Side-chain swaps in a minibinder against an Ahrensiaceae sterol-binding domain-containing protein

The target is a sterol-binding domain-containing protein from Ahrensiaceae, possibly one domain of it: MSQTRPADPTVRQIIAAMPERFNAEVAGPLKAIIQFRLDGEQGGEWYADIADGKCALIEGRRDDASITLKMAAATYVDMVMGRITGQNAFFTRKLTYKGDISLAIRLHKLFRPPEAAELEASA

The starting minibinder is: SPLEDELVEIFEEWKFQMGPERFREFIRRLGKQNKDNPFIIRVIRRALKKYLGYSEDEVDEFVEKLN

Here is the predicted structure of the unmutated complex.
Amino acid sequence: MSQTRPADPTVRQIIAAMPERFNAEVAGPLKAIIQFRLDGEQGGEWYADIADGKCALIEGRRDDASITLKMAAATYVDMVMGRITGQNAFFTRKLTYKGDISLAIRLHKLFRPPEAAELEASA
Amino acid sequence: SPLEDELVEIFEEWKFQMGPERFREFIRRLGKQNKDNPFIIRVIRRALKKYLGYSEDEVDEFVEKLN
Repeated sequence: MSQTRPADPTVRQIIAAMPERFNAEVAGPLKAIIQFRLDGEQGGEWYADIADGKCALIEGRRDDASITLKMAAATYVDMVMGRITGQNAFFTRKLTYKGDISLAIRLHKLFRPPEAAELEASA
Repeated sequence: SPLEDELVEIFEEWKFQMGPERFREFIRRLGKQNKDNPFIIRVIRRALKKYLGYSEDEVDEFVEKLN
């Protein structure tokens, strides 16, 4: 049985679109490493390297991350799809962190929600 | 600071989205995890006063109880 309606994007599609979703105006002179650690199916480790009004997305881990965000990959997809907010994920302990929490609070301002075309182009 | 102001502004939106009761509990959990971070505690104090109507004494008591 195949679906005829849109399926959720994959973690890789969402993360690959992250540089395109970056808001340089909001970031201003921000220099930061935001580490994502996603557990479970589709999980993995990626970090966003923010500097000079640009964001690069690299698979891997940085020991010098400004903040590390840890959650199930499914939670990450739900957040991006708007099914749960970051503050509610934190409140319900689906999202945990280590480091500079101010970056996590600002995350939804630093990165706009992805558009369908961006997810398709990033596949 | 501009970052402090920005975080306080974001919390207005979150208080509206969560409602005052859930927002207060969110702030309590954030405070417990960051009780040794003066910058975050300052943001929390401002949010309690500005969006939940706490007096200075009530804010002091709230912060003291974050043990």

All structures and outcomes described here are computed predictions, and none has been measured in the lab.

Trial 1 swaps the binder's Gln17 to His and Phe26 to Ser, and predicted affinity falls sharply against the starting design, which remains the baseline. Gln17, on helix 1, hydrogen bonds to the target's Gln87, while Phe26, on helix 2, rests against the target's Gln87 and Phe90. The variant cannot be placed reliably on the target. Serine is too small and polar to stand in for a phenyl ring, which is a plausible cause, but the histidine may share the blame.

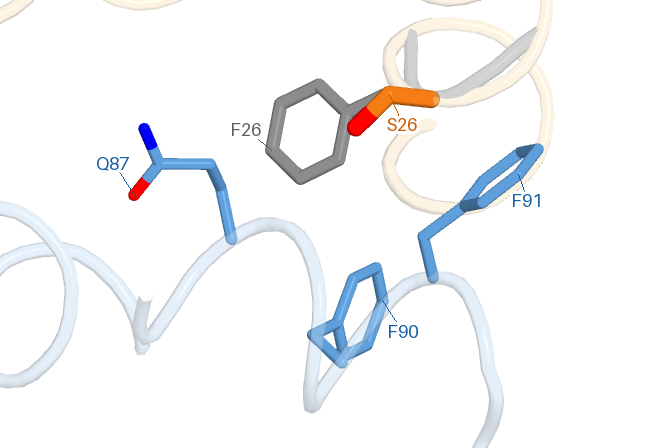
Phe26 to Ser, laid onto the baseline pose near target Gln87, Phe90 and Phe91, with the old side chain gray, the new one orange and target residues blue. Here and below, any dashes link polar atoms that lie close in one sampled model; a bond that most other predictions lack is treated as absent in the text.

Trial 2 changes Gln33 to Arg and Asn34 to Arg on binder helix 2. The modelled interface deteriorates badly, and both swaps are dropped. In the baseline, each amide hydrogen bonds to the target's Tyr97, and Gln33 also lies against that ring and the target's Phe90. No dependable binding pose emerges with the arginines. Adjacent long, positive side chains may be hard to accommodate on this aromatic patch.

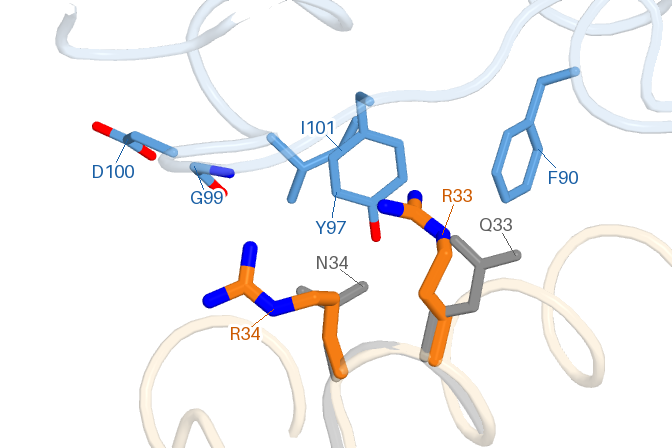
Gln33 to Arg and Asn34 to Arg, overlaid on the baseline pose with target Phe90, Tyr97 and Ile101.

In trial 3, the binder's Leu3 to Ile comes with Phe26 to Tyr, a pair predicted to diminish binding greatly. Leu3 leans on the target's Arg106, which isoleucine only grazes. Tyr26 still meets the target's Gln87 and Phe90, but binder Leu30 loses touch with Phe90. Isoleucine branches closer to the backbone and tyrosine adds a hydroxyl, so either could disturb the fit, though these modest contact changes do not account for so large a loss.

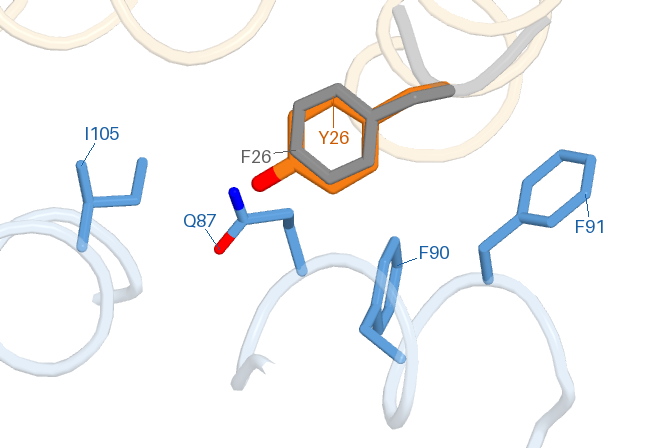
Phe26 to Tyr beside target Gln87, Phe90, Phe91 and Ile105.

Trial 4 makes a single swap on binder helix 1, Trp14 to Asn, and predicted affinity falls steeply. The tryptophan spans the target's Gln87, Ile105 and His108, whereas the asparagine variant finds no convincing position on the target. A short polar amide probably leaves bare much of the surface that the broad ring covers.

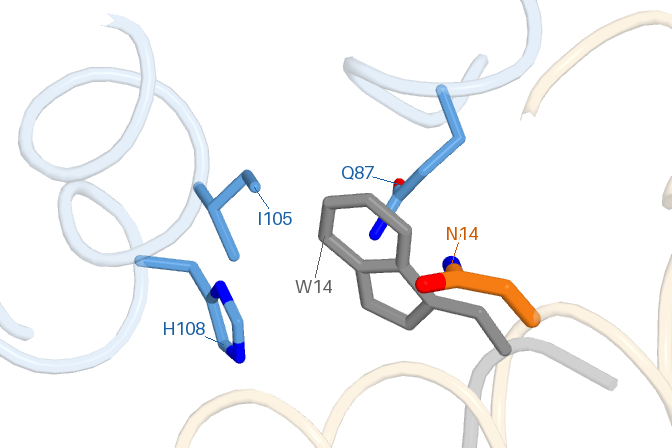
Trp14 to Asn with target Gln87, Ile105 and His108.

Trial 5 combines Leu3 to Gln with Trp14 to Arg in the binder, and the modelled interface deteriorates severely. The original residues cover the target's Arg106 and its Gln87, Ile105 and His108 patch, respectively. The new complex is too uncertain to read contacts from. Both swaps trade hydrophobic surface for polar groups, and the arginine brings positive charge toward a target helix already carrying Arg106 and Lys109. Either effect could contribute.

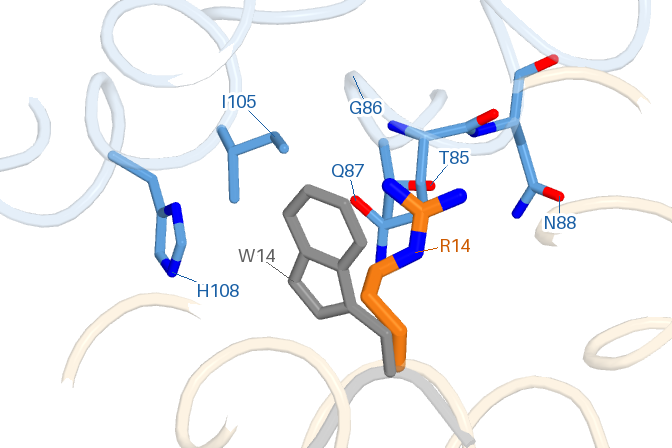
Trp14 to Arg, superimposed on the baseline pose near target Gln87, Asn88, Ile105 and His108.

Trial 6 tries the binder's Leu3 to Tyr alone. Predicted affinity falls, so leucine stays. Tyrosine lies against the target's Arg106 just as leucine does, but over on helix 2, binder Leu30 loses its contact with the target's Phe90. The larger ring may shift how the whole binder sits, a reminder that preserving the local contact does not guarantee preserving the interface.

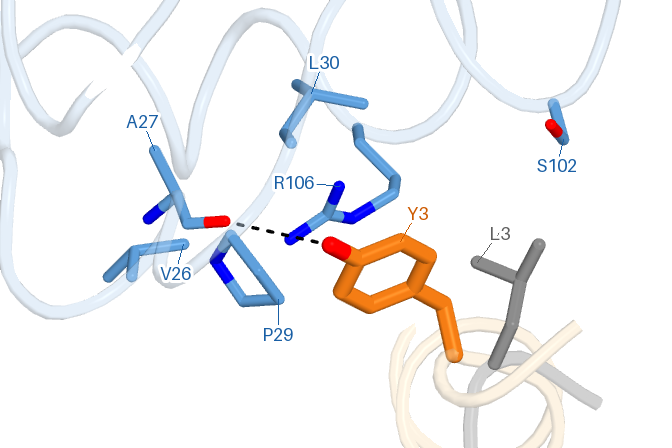
Binder Leu3 to Tyr among the target's Val26, Pro29, Leu30, Ser102 and Arg106.

Trial 7 swaps the binder's Glu13 to Ser and Arg22 to Ala, which is predicted to diminish binding. Glu13 forms a salt bridge with the target's Lys109, while the short, neutral serine finds no lasting partner. Position 22 only brushes the target's Phe91 with either side chain, and binder Leu30 again parts from the target's Phe90. The missing salt bridge is the likeliest explanation, although the swaps are not tested separately.

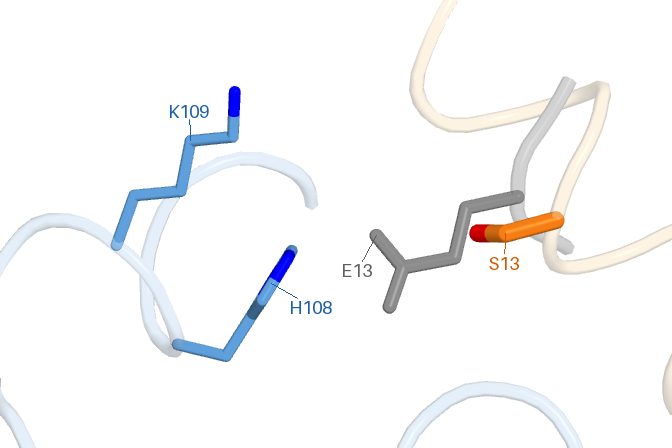
Glu13 to Ser next to target His108 and Lys109.

Trial 8 changes Gln17 to Glu on binder helix 1 and Lys50 to Glu on helix 3. The modelled interface improves, and this variant becomes the baseline. Glu17 keeps the hydrogen bond to the target's Gln87, and position 50 has no steady contact before or after. Elsewhere, binder Arg22 settles against the target's Phe91, binder Arg29 gives up its packing and backbone hydrogen bond to that residue, and binder Leu30 leaves the target's Phe90.

Those contacts do not clearly explain the gain. Both swaps make the binder more negative, which may suit a site containing the target's Arg93, Arg106 and Lys109, but neither can be credited alone.

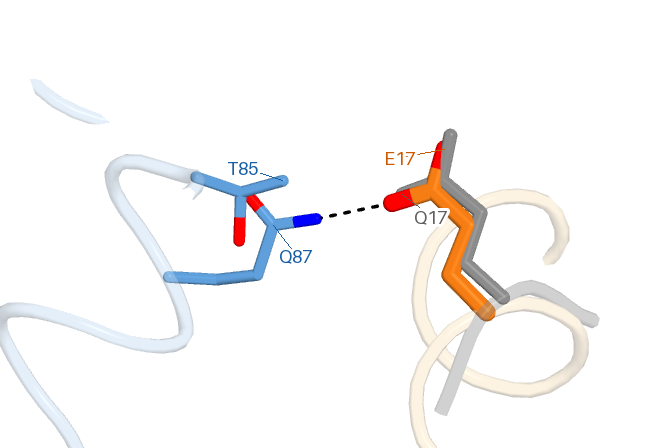
Gln17 to Glu with target Thr85 and Gln87.

With Leu30 to Arg on binder helix 2, trial 9 sees predicted affinity fall far below the new baseline. The leucine sits against the target's Ile101, and the arginine variant has no trustworthy pose. Burying a charged group against a hydrophobic side chain costs it its contact with water and offers little in return, which is probably the trouble here.

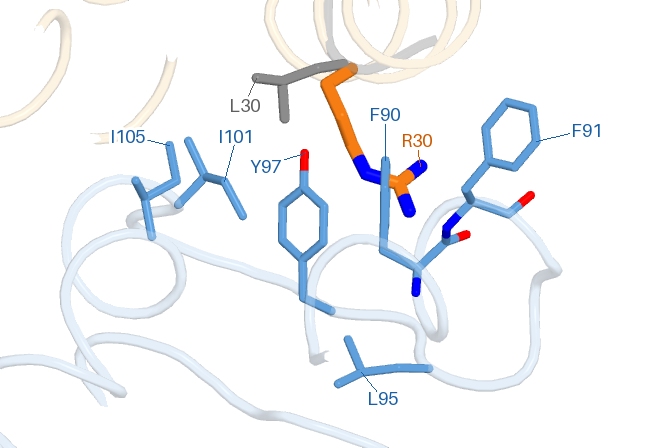
Leu30 to Arg, placed on the baseline pose among target Phe90, Tyr97, Ile101 and Ile105.

Trial 10 pairs Ile10 to His with Trp14 to Glu on binder helix 1, and the modelled interface deteriorates drastically. Ile10 nestles among the target's Ile105, Arg106, His108 and Lys109, and Trp14, a helical turn away, shares Ile105 and His108. With both replaced, the binder no longer docks in a well-defined way. Whatever negative charge may offer near this positive helix, it apparently cannot make up for stripping away so much hydrophobic surface.

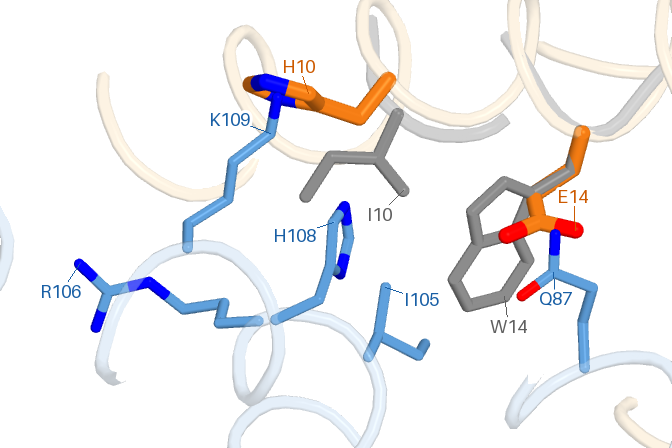
Ile10 to His and Trp14 to Glu, laid onto the baseline pose with target Gln87, Ile105, Arg106, His108 and Lys109.

Trial 11 swaps Arg29 to Gln on binder helix 2. Predicted affinity is essentially unchanged, and the baseline keeps its arginine. In that baseline, Arg29 hydrogen bonds to the backbone of the target's Phe90 and touches both Phe90 and the like-charged Arg93. Glutamine preserves the hydrogen bond and lies against the target's Phe90 and Phe91. Removing an apparent repulsion thus brings no clear benefit, perhaps because water screens the charges or because the packing changes offset it.

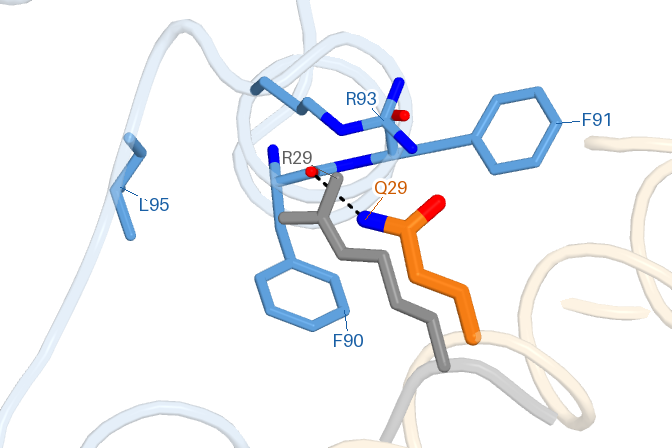
Arg29 to Gln near target Phe90, Phe91, Arg93 and Leu95.

In trial 12, Phe39 to Leu on binder helix 3 is predicted to boost binding, and it is carried forward. Either side chain only skims the target's Ser102, so the visible changes lie elsewhere. Binder Arg29 regains its hydrogen bond to the backbone of the target's Phe91, and binder Leu30 returns to the target's Phe90. The smaller residue may let helix 2 seat itself better, an indirect effect from the edge of the interface.

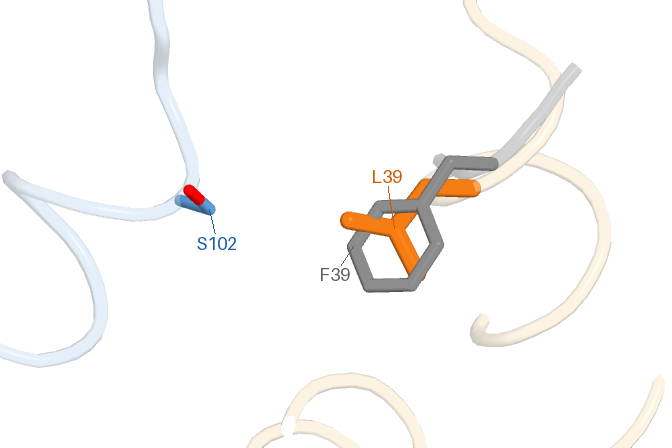
Phe39 to Leu beside target Ser102.

Trial 13 changes Leu7 to Trp on binder helix 1, and predicted affinity falls by a wide margin. Leu7 fits among Ser102, Ile105 and Arg106 on the face of a target helix. The tryptophan variant yields no reliable arrangement, suggesting that its rigid double ring is too bulky for the space between the helices.

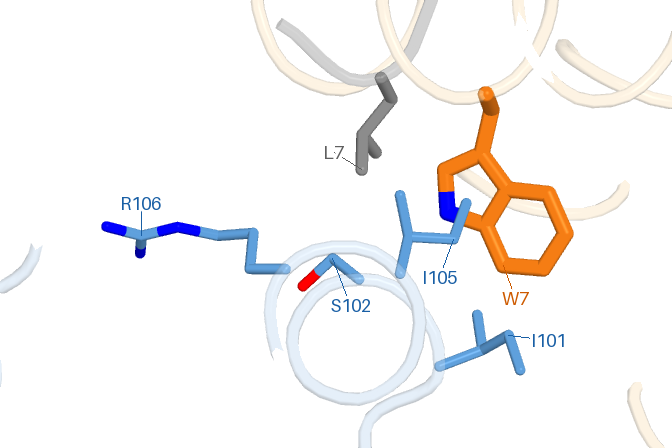
Leu7 to Trp with target Ile101, Ser102, Ile105 and Arg106.

Trial 14 makes the binder swaps Leu7 to Ser and Ile10 to Val. The modelled interface deteriorates sharply. Both original residues press against the target's Ile105 and its neighbours, and without them the binder's placement becomes uncertain. Valine removes only one carbon, whereas serine removes most of a hydrophobic side chain, so position 7 is the stronger suspect, though this pair cannot settle the matter.

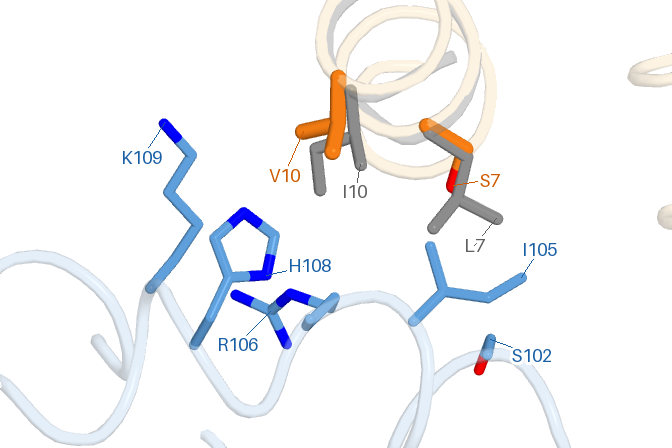
Leu7 to Ser and Ile10 to Val, overlaid on the baseline pose near target Ser102, Ile105, Arg106, His108 and Lys109.

Trial 15 tests the binder's Leu7 to Thr by itself, and this is predicted to diminish binding severely. Leucine's packing around the target's Ile105 gives way to a complex with no credible pose. Threonine is shorter, more polar and less comfortable in a helix. Taken with the tryptophan and serine variants, the result suggests that this spot needs a hydrophobic side chain of about leucine's size.

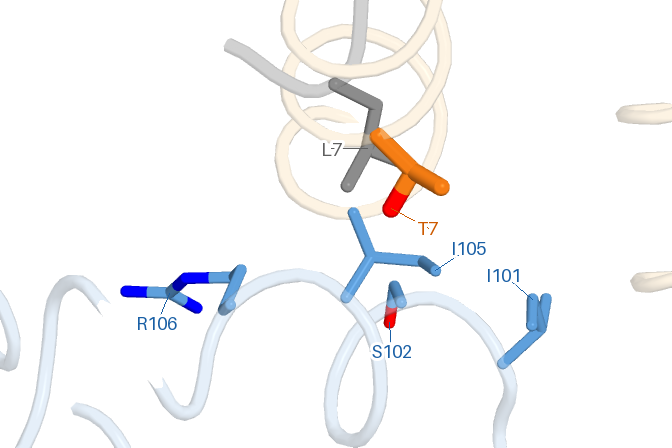
Leu7 to Thr facing target Ile101, Ser102, Ile105 and Arg106.

Trial 16 combines Trp14 to Tyr with Asn34 to Ala in the binder. Predicted affinity rises, and both swaps are kept. Tyr14 stays against the target's Gln87 but gives up tryptophan's packing on Ile105 and His108. Ala34 loses the hydrogen bond to the target's Tyr97 and hardly reaches that ring.

Their neighbours adjust as well. Binder Glu13 gains a hydrogen bond to the target's His108, binder Glu17 meets the target's Thr85, and binder Leu30 now touches Tyr97. Binder Gln33 leaves the target's Phe90 and exchanges its earlier hydrogen bond to Tyr97 for one to that residue's backbone. Unlike asparagine, arginine or glutamate, tyrosine keeps an aromatic ring at position 14, and the smaller side chains may give nearby residues room to close in. Which swap drives the gain is unresolved.

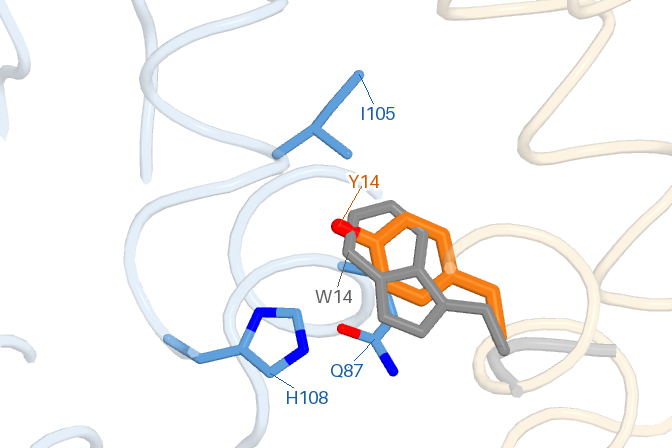
Trp14 to Tyr beside target Gln87, Ile105 and His108.

The best design overall carries Trp14 to Tyr, Gln17 to Glu, Asn34 to Ala, Phe39 to Leu and Lys50 to Glu. Its interface is modelled with confidence, and its predicted affinity is far above that of the start. Its sequence is: SPLEDELVEIFEEYKFEMGPERFREFIRRLGKQAKDNPLIIRVIRRALKEYLGYSEDEVDEFVEKLN

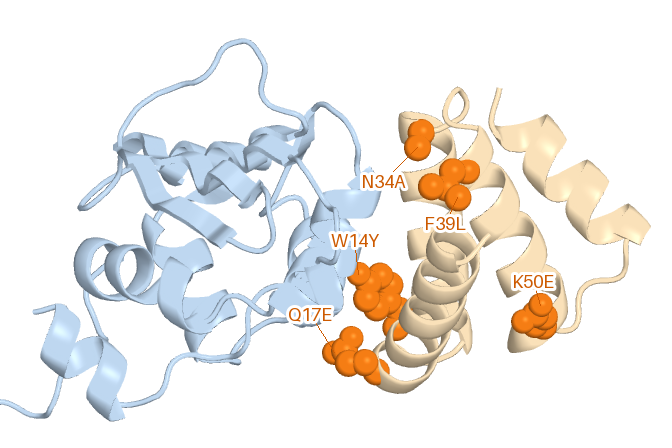
The whole final complex, with the target pale blue, the binder pale orange and side chains that differ from the start as orange spheres.

Against this target, the predictions favor a binder that covers two largely hydrophobic patches. On binder helix 1, Leu7, Ile10 and Phe11 gather around the target's Ile105, Leu3 lies along its Arg106, and an aromatic ring at position 14 rests on its Gln87. On binder helix 2, Phe26 and Leu30 cover the target's Phe90, with Leu30 extending to Tyr97 and Ile101. Single swaps support leucine at positions 3, 7 and 30 and a ring at 14. The case for Ile10 and Phe26 rests on paired swaps, and that for Phe11 on contacts alone.

Around this core, the predictions favor acidic binder residues: Glu6 and Glu13 opposite the target's Arg106 and Lys109, and Glu17 beside its Gln87 and Asn88. Binder position 29 accepts arginine or glutamine, position 34 can be alanine, at least alongside Tyr14, and position 39 does better with leucine than phenylalanine. The changes to avoid are a much bulkier or a small polar residue at 7, tyrosine at 3, a nonaromatic polar or charged residue at 14, arginine at 30, and arginines at 33 and 34 together.